# Mutations in a minibinder against a baseplate J/gp47 family protein

The target was a Lachnospiraceae baseplate J/gp47 family protein, or possibly one domain of it.

Target sequence: MTVGGTVHVVITDSDDYGEASSTLVQYVQQTLDPEETAGEGYGLAPIGHVVSVASASPVSIEVKTTVTFEEGHNWSNTKAAIAEAVDAYFLELRKNWSETSQTIVRVSQIENRILGVDGVVDVTGTKLNGTASNMTLTEFCIPKLGGVSA

Starting binder sequence: QVRFRDDDDDGRVRYRKPDDGLPFARYFRSDGTMEASAPLPIRDEDGEVRYIPLRIIGNGPDAPELFDRIRRYIREVLEELEEEEEQ

Co-folded model of the target and the binder:
Amino acid sequence: MTVGGTVHVVITDSDDYGEASSTLVQYVQQTLDPEETAGEGYGLAPIGHVVSVASASPVSIEVKTTVTFEEGHNWSNTKAAIAEAVDAYFLELRKNWSETSQTIVRVSQIENRILGVDGVVDVTGTKLNGTASNMTLTEFCIPKLGGVSA
Amino acid sequence: QVRFRDDDDDGRVRYRKPDDGLPFARYFRSDGTMEASAPLPIRDEDGEVRYIPLRIIGNGPDAPELFDRIRRYIREVLEELEEEEEQ
């Protein structure tokens, strides 16, 4: 009995766990099921099985938040450290992307990371792309920091 | 074989097999869709091996069969790397 259908393969880059280049996508596509002979068994996939390879899709997230600073700190001199802390959280999410059922970008995690930045006293009112709630991504998507602002 | 279950809202069951040192996971949704993950080894221009994070998603036997083929390929690459170290 022949079993057929399309199998979807999604990849990220091994360097930053971000969007895979078209070159990498094509390399994996040719390894698994060459497009010119789709489903004919010239790659790792058996005859009758069509494989479609694509990169995970980055979702750019704008983080808006209200930060209370210690004396000597303000948004201008602390923004870079705040962005770095939030970007590190997004990297952790991308590293775990392939091993988790669902990627959830959590407001509480972002606020916790910002609170750890030197000079930050309090963090309130955090929004992700304008919404004050956690953001759930599909299994085809990865989070990318678009920016951090007041 | 080490296994664990993730009680997420979509009914996924996560499965891991760490006994060969390579992380992978296999999930089944309530609708019968299989998801699996594996680190796909590739060689870069300098001949160094990089592990590409990869998810496999599909219905029916196609996705498990592809996953088994990828696991076998990973084994072959690891054997080649061991042979190169002996030289």

All structures and binding effects were computed, not measured, and may be mistaken.

## p.Arg55Gln/p.Asp62Ile

In the starting binder, the initial reference, Arg55 on strand 4 paired its backbone with target Val10 and hydrogen-bonded to the backbone of target Trp97 and Thr100. Helix residue Asp62 touched target Val7 and hydrogen-bonded to His49. Introducing p.Arg55Gln/p.Asp62Ile was predicted to lower binding. Gln55 kept the arginine's contacts, but Ile62 made no lasting ones. Losing either the positive charge or the His49 bond may have mattered.

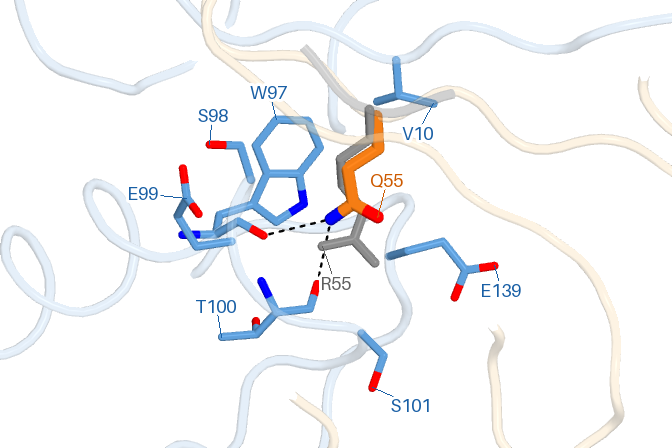
Close-up of p.Arg55Gln, with the old side chain gray, the new one orange and target residues, including Val10, Trp97 and Thr100, blue. The close-ups each come from a single predicted structure, whose polar contacts are dashed; only those that persist from model to model count as bonds in the text.

## p.Arg16Lys/p.Ser37Asp/p.Arg50His

Binder loop residue Arg16 had no stable target contact, Ser37 on strand 3 bonded to the target Ser98 backbone, and Arg50 on strand 4 formed salt bridges with target Asp13 and Asp15. Seemingly, this variant's predicted affinity was far below the reference's. No reliable bound arrangement emerged. Histidine probably could not sustain the salt bridges, and aspartate may have suited the target backbone poorly.

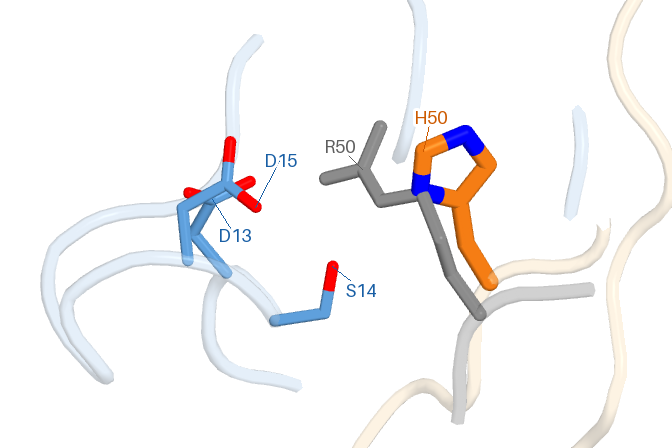
Binder p.Arg50His with target Asp13, Ser14 and Asp15.

## p.Ile52Leu/p.Arg55Ala

On binder strand 4, Ile52 rested against target Ile11 and Leu24, while Arg55 reached target Trp97, Ser98 and Thr100. The p.Ile52Leu/p.Arg55Ala pair was a large predicted loss for binding. The binder could not be placed with confidence. Alanine cannot form side-chain hydrogen bonds, a plausible cause, although the leucine was not assessed separately.

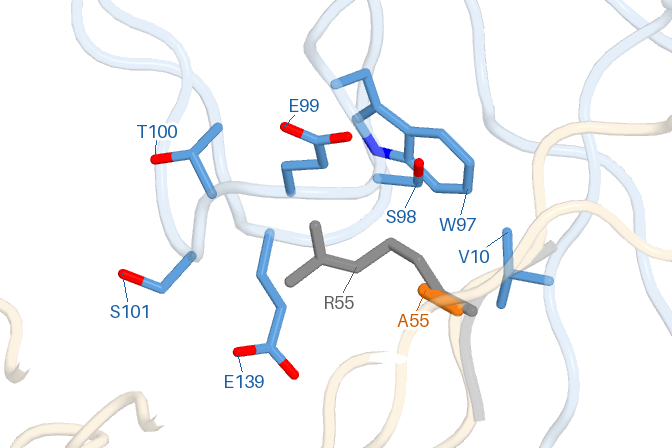
Binder p.Arg55Ala with target Val10, Trp97, Ser98 and Thr100.

## p.Ile42Met/p.Tyr51Lys/p.Leu66Phe

In the binder's sheet, Ile42 touched target Tyr27 and Tyr51 grazed target Ser14. Helix residue Leu66 met target Val7, Ala45 and Val51. For this variant, modelled binding probably deteriorated. Met42 added target Val28 and Thr31, Lys51 stayed peripheral, and Phe66 exchanged target Val51 for Pro46. Binder Leu40 and Asp62 lost contacts, suggesting that the new side chains displaced their neighbours.

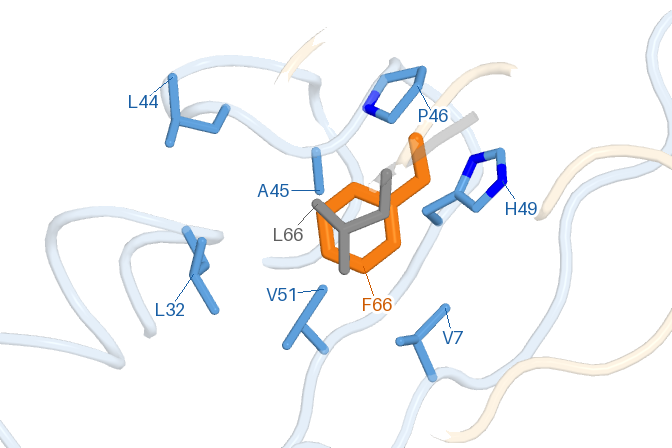
Binder p.Leu66Phe with target Val7, Ala45, Pro46 and Val51.

## p.Pro53Leu/p.Arg55Gly/p.Arg69His

Binder Pro53 and Arg55 paired with the backbone of target Thr12 and Val10, respectively, and helix residue Arg69 bonded to that of target Leu44. Once these mutations were made, the computed interaction was severely undermined. No dependable complex was obtained. Glycine may have loosened the pairing strand while removing the long side chain, though the other mutations could also have contributed.

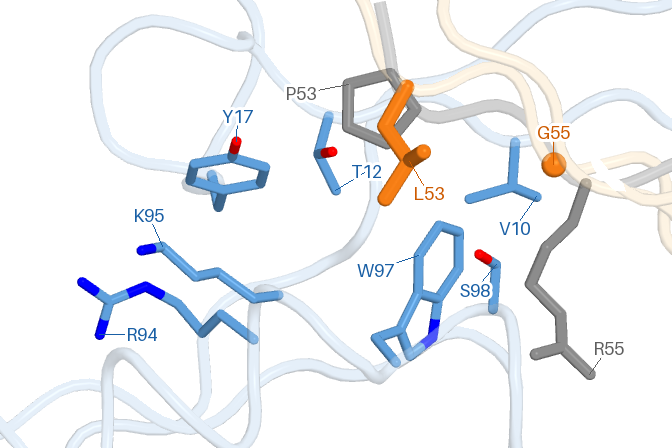
Binder p.Pro53Leu/p.Arg55Gly with target Val10, Thr12, Tyr17 and Trp97.

## p.Arg55Lys/p.Asp62Glu

Binder Arg55 bonded to the backbone of target Trp97 and Thr100, and Asp62 contacted target Val7 and His49. Judged against the reference, this variant's predicted hold was firmer, and it became the new reference. Lys55 kept the arginine's contacts and added a bond to the target Glu139 backbone, while Glu62 simply lay against His49. Lysine's compact charged tip may have fitted better among the backbone carbonyls, but neither mutation was isolated.

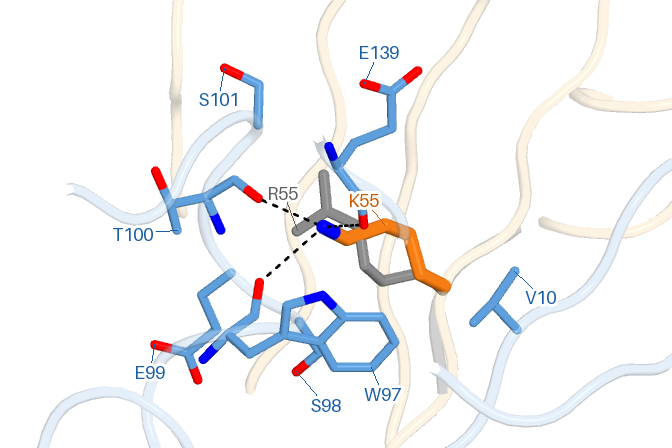
Binder p.Arg55Lys with target Trp97, Thr100 and Glu139.

## p.Lys55Ser/p.Ile56Tyr/p.Leu66Tyr

Binder Lys55 engaged those carbonyls, adjacent Ile56 brushed target Val7, His8 and Val9, and Leu66 touched target Ala45 and Val51. Introducing these mutations was predicted to lower binding sharply. The binder's placement became uncertain. Serine was probably too short to reach the carbonyls, and the tyrosines may have crowded a surface of small nonpolar residues.

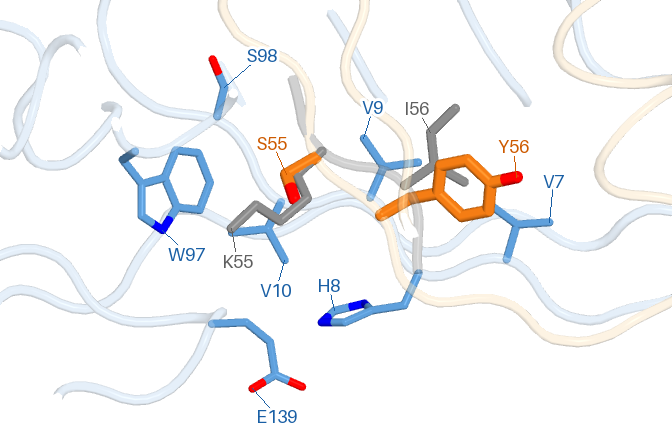
Binder p.Lys55Ser/p.Ile56Tyr with target Val7, His8, Val9 and Trp97.

## p.Leu40Ile/p.Tyr73Glu

Binder Leu40 on strand 3 contacted target Val28, and helix residue Tyr73 covered target Leu44. The p.Leu40Ile/p.Tyr73Glu pair was a large loss for computed binding. Ile40 touched target Leu32 instead, and Glu73 remained against Leu44. Placing a carboxylate on a nonpolar side chain was probably costly, and isoleucine's different branching may have disturbed packing.

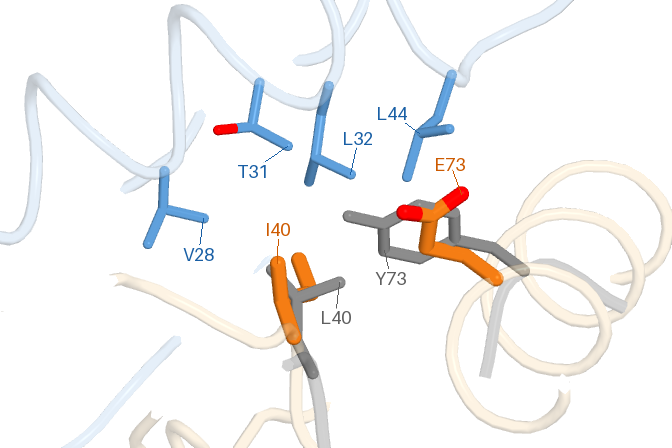
Binder p.Leu40Ile/p.Tyr73Glu with target Val28, Leu32 and Leu44.

## p.Lys55Arg/p.Ala63Phe

Binder Lys55 bonded to the backbone of target Trp97, Thr100 and Glu139, and helix residue Ala63 sat against target Val7. For this variant, predicted binding deteriorated greatly. Arg55 lacked the Glu139 bond, Phe63 found no stable contact, and binder Glu65 lost its hydrogen bond to target His49. A ring too bulky for the alanine's space may have compounded the return to arginine.

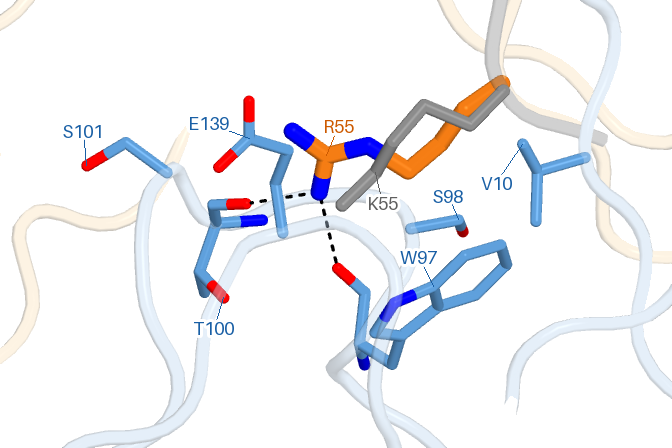
Binder p.Lys55Arg with target Trp97, Thr100 and Glu139.

## p.Glu35Phe/p.Ile52Met/p.Ile57Val

Binder Glu35 on strand 3 lay near the like-charged target Glu139. Ile52 touched target Ile11 and Leu24, and Ile57 paired with target His8 and contacted Phe140. Once these mutations were made, the modelled interaction was undermined. Phe35 met target Glu139 and Phe140, and Met52 and Val57 kept their predecessors' partners, so the contacts did not explain the decline.

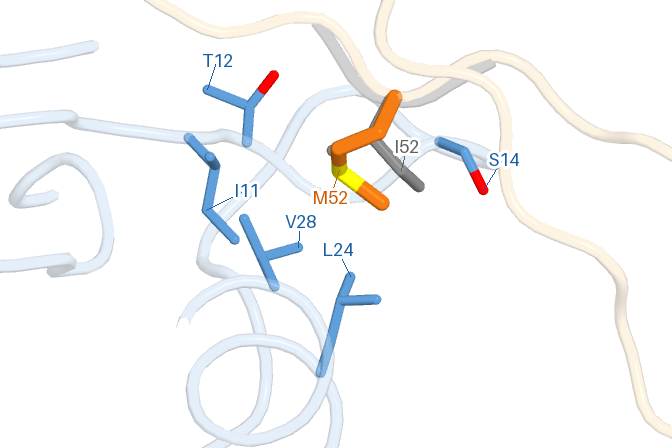
Binder p.Ile52Met with target Ile11, Leu24 and Val28.

## p.Pro53Ser/p.Ile57Val

Binder Pro53 lay against target Ser14 and Tyr17, and Ile57 against target Phe140. Judged against the reference, this variant's predicted hold was looser. Backbone pairing survived, but Ser53 now touched target Thr12 and Trp97, and the binder shifted, losing contacts with target Tyr27 and Val28. Proline's rigidity may have helped orient the strand, although Val57 was shared with the preceding variant and could also have been unfavorable.

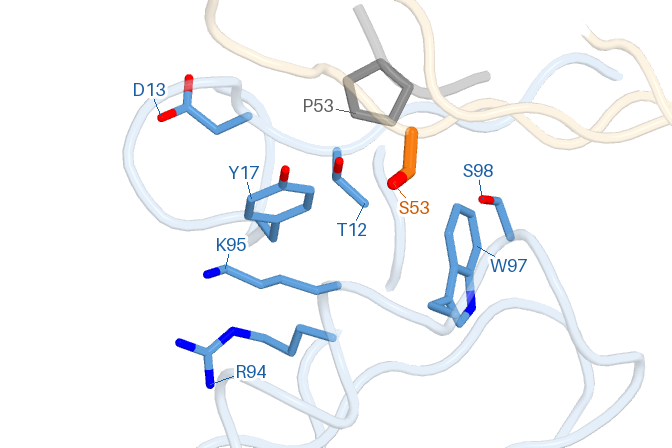
Binder p.Pro53Ser with target Thr12, Tyr17 and Trp97.

## p.Arg14Ile/p.Glu35Leu/p.Ile42Leu

Binder loop residue Arg14 made no persistent contact, Glu35 faced target Glu139, and Ile42 touched target Tyr27. Introducing these mutations was predicted to raise binding, and all were carried forward. Leu35 settled against target Ser101 and Glu139, Leu42 added target Thr31, and Ile14 stayed out of contact. Relief of charge repulsion and wider coverage of the target helix were both plausible contributors.

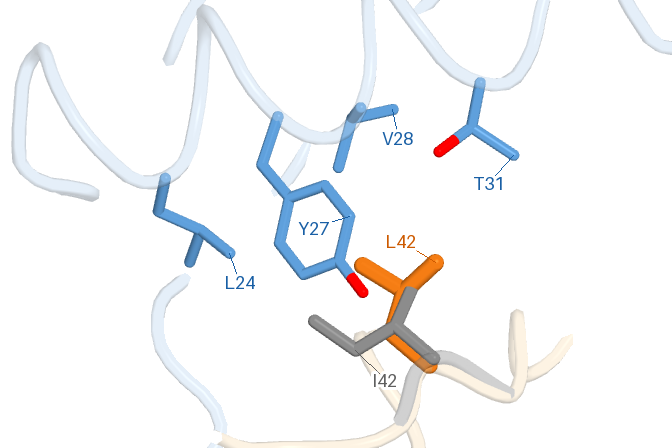
Binder p.Ile42Leu with target Leu24, Tyr27, Val28 and Thr31.

## p.Leu35Ile/p.Ala63Ser

Binder Leu35 touched target Ser101 and Glu139, and Ala63 touched target Val7. The p.Leu35Ile/p.Ala63Ser pair was predicted to be roughly binding-neutral and was not retained. Ile35 kept only Glu139, and Ser63 skimmed Val7. These positions apparently tolerated replacements of similar size.

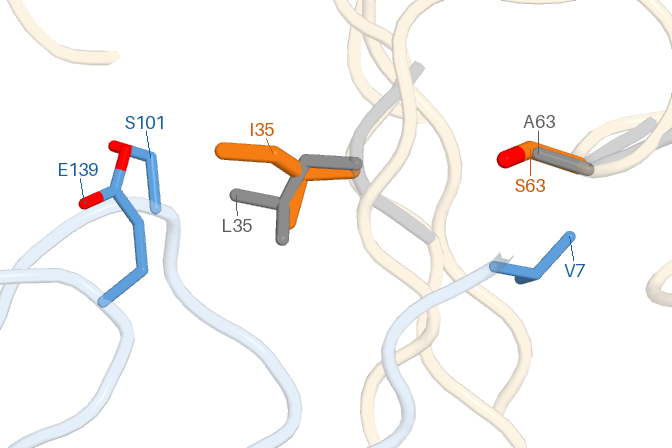
Binder p.Leu35Ile/p.Ala63Ser with target Val7, Ser101 and Glu139.

## p.Ile52Leu/p.Lys55His/p.Glu65Lys

Binder Ile52 contacted target Ile11 and Leu24, Lys55 engaged the target carbonyls, and helix residue Glu65 hydrogen-bonded to target His49. For this variant, binding was expected to deteriorate markedly. No convincing binding mode remained. Histidine probably lacked lysine's reach and charge, but the charge reversal at position 65 and the leucine may also have played a part.

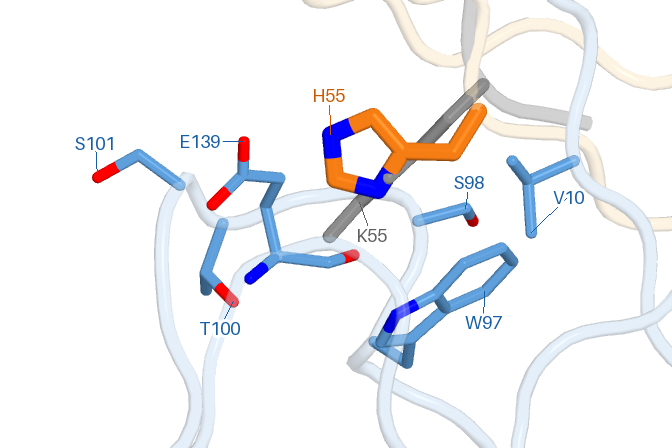
Binder p.Lys55His with target Trp97, Thr100 and Glu139.

## p.Ile57Tyr/p.Leu66Phe

Binder Ile57 lay against target His8 and Phe140, and Leu66 against target Ala45 and Val51. Once both were made aromatic, the predicted interaction was weakened. Tyr57 kept the same partners and Phe66 added target Val7, Val9 and His49, but binder Pro23, Leu35 and Leu40 lost contacts. Extra bulk may have improved local packing at the expense of the overall fit.

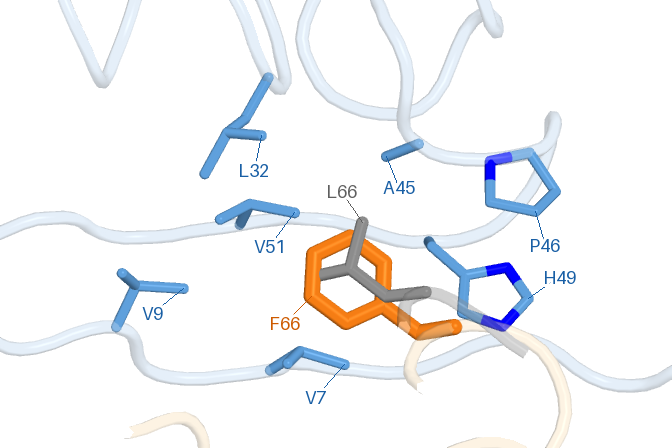
Binder p.Leu66Phe with target Val7, Val9, Ala45, His49 and Val51.

## p.Arg29Tyr/p.Ser37Leu/p.Leu54Met

Binder Arg29 on strand 2 formed a salt bridge with target Glu139, Ser37 bonded to the target Ser98 backbone, and Leu54 on strand 4 touched target Val9 and Ile11. Judged against the reference, this variant's computed hold was firmer, and the mutations were kept. Tyr29 hydrogen-bonded to Glu139, Leu37 spread across target Ser98, Glu99 and Thr100, and Met54 kept the leucine's partners. Binder Lys55 also gained a bond to the target Ser101 backbone. A closer fit to this target loop may have outweighed the lost salt bridge, though no single mutation could be credited.

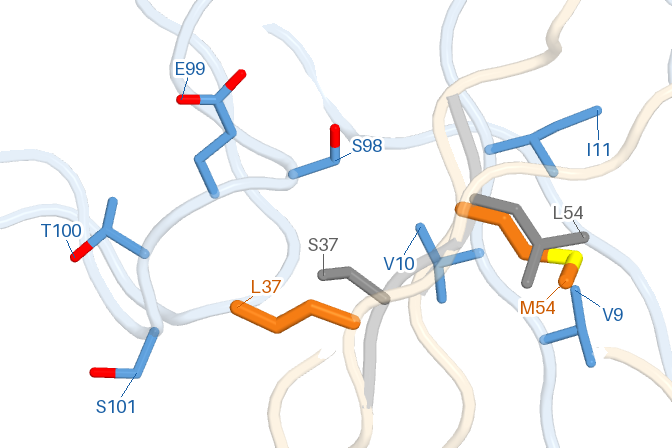
Binder p.Leu54Met/p.Ser37Leu with target Val9, Ile11, Ser98, Glu99 and Thr100.

## Resulting design and target preferences

The best design, predicted to bind far better than the start, carried p.Arg14Ile/p.Arg29Tyr/p.Glu35Leu/p.Ser37Leu/p.Ile42Leu/p.Leu54Met/p.Arg55Lys/p.Asp62Glu.

Final binder sequence: QVRFRDDDDDGRVIYRKPDDGLPFARYFYSDGTMLALAPLPLRDEDGEVRYIPMKIIGNGPEAPELFDRIRRYIREVLEELEEEEEQ

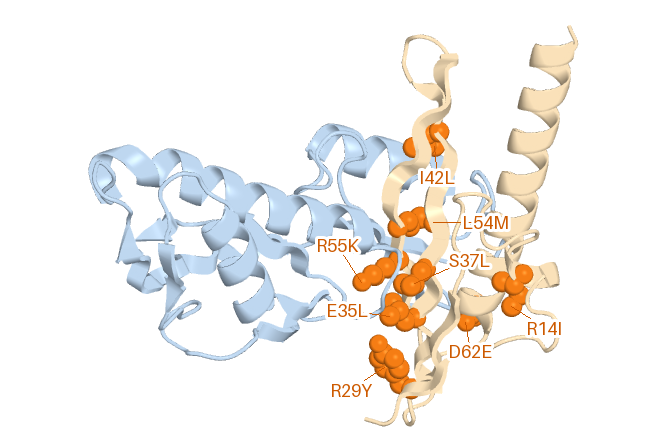
The whole final complex, with the target pale blue, the binder pale orange and side chains that differ from the start as orange spheres.

Because mutations always came in groups, preferences at single positions remained inferences. The predictions favored a binder strand whose positions 53, 55 and 57 paired with the backbone of target Thr12, Val10 and His8. This strand did best with rigid proline at 53, isoleucine at 57, and lysine at 55 reaching the carbonyls of target Trp97, Thr100, Ser101 and Glu139. Nonpolar Ile52 and Met54 covered target Ile11, and Arg50 supplied a positive charge beside target Asp15.

Around that strand, the predictions favored binder leucines at 40 and 42 against the target helix and at 37 against the target Ser98 loop. Near target Glu139, they favored an aliphatic residue at binder position 35 and a hydrogen-bond donor at 29. On the binder helix, they favored glutamates at 62 and 65 beside target His49, a small residue at 63, leucine at 66, and tyrosine at 73 over target Leu44.

The combinations to avoid, by these predictions, were those with alanine, glycine, serine or histidine at binder position 55, aromatic bulk at 63 or 66, acidic residues at 37 or 73, or replacement of Arg50 or Pro53.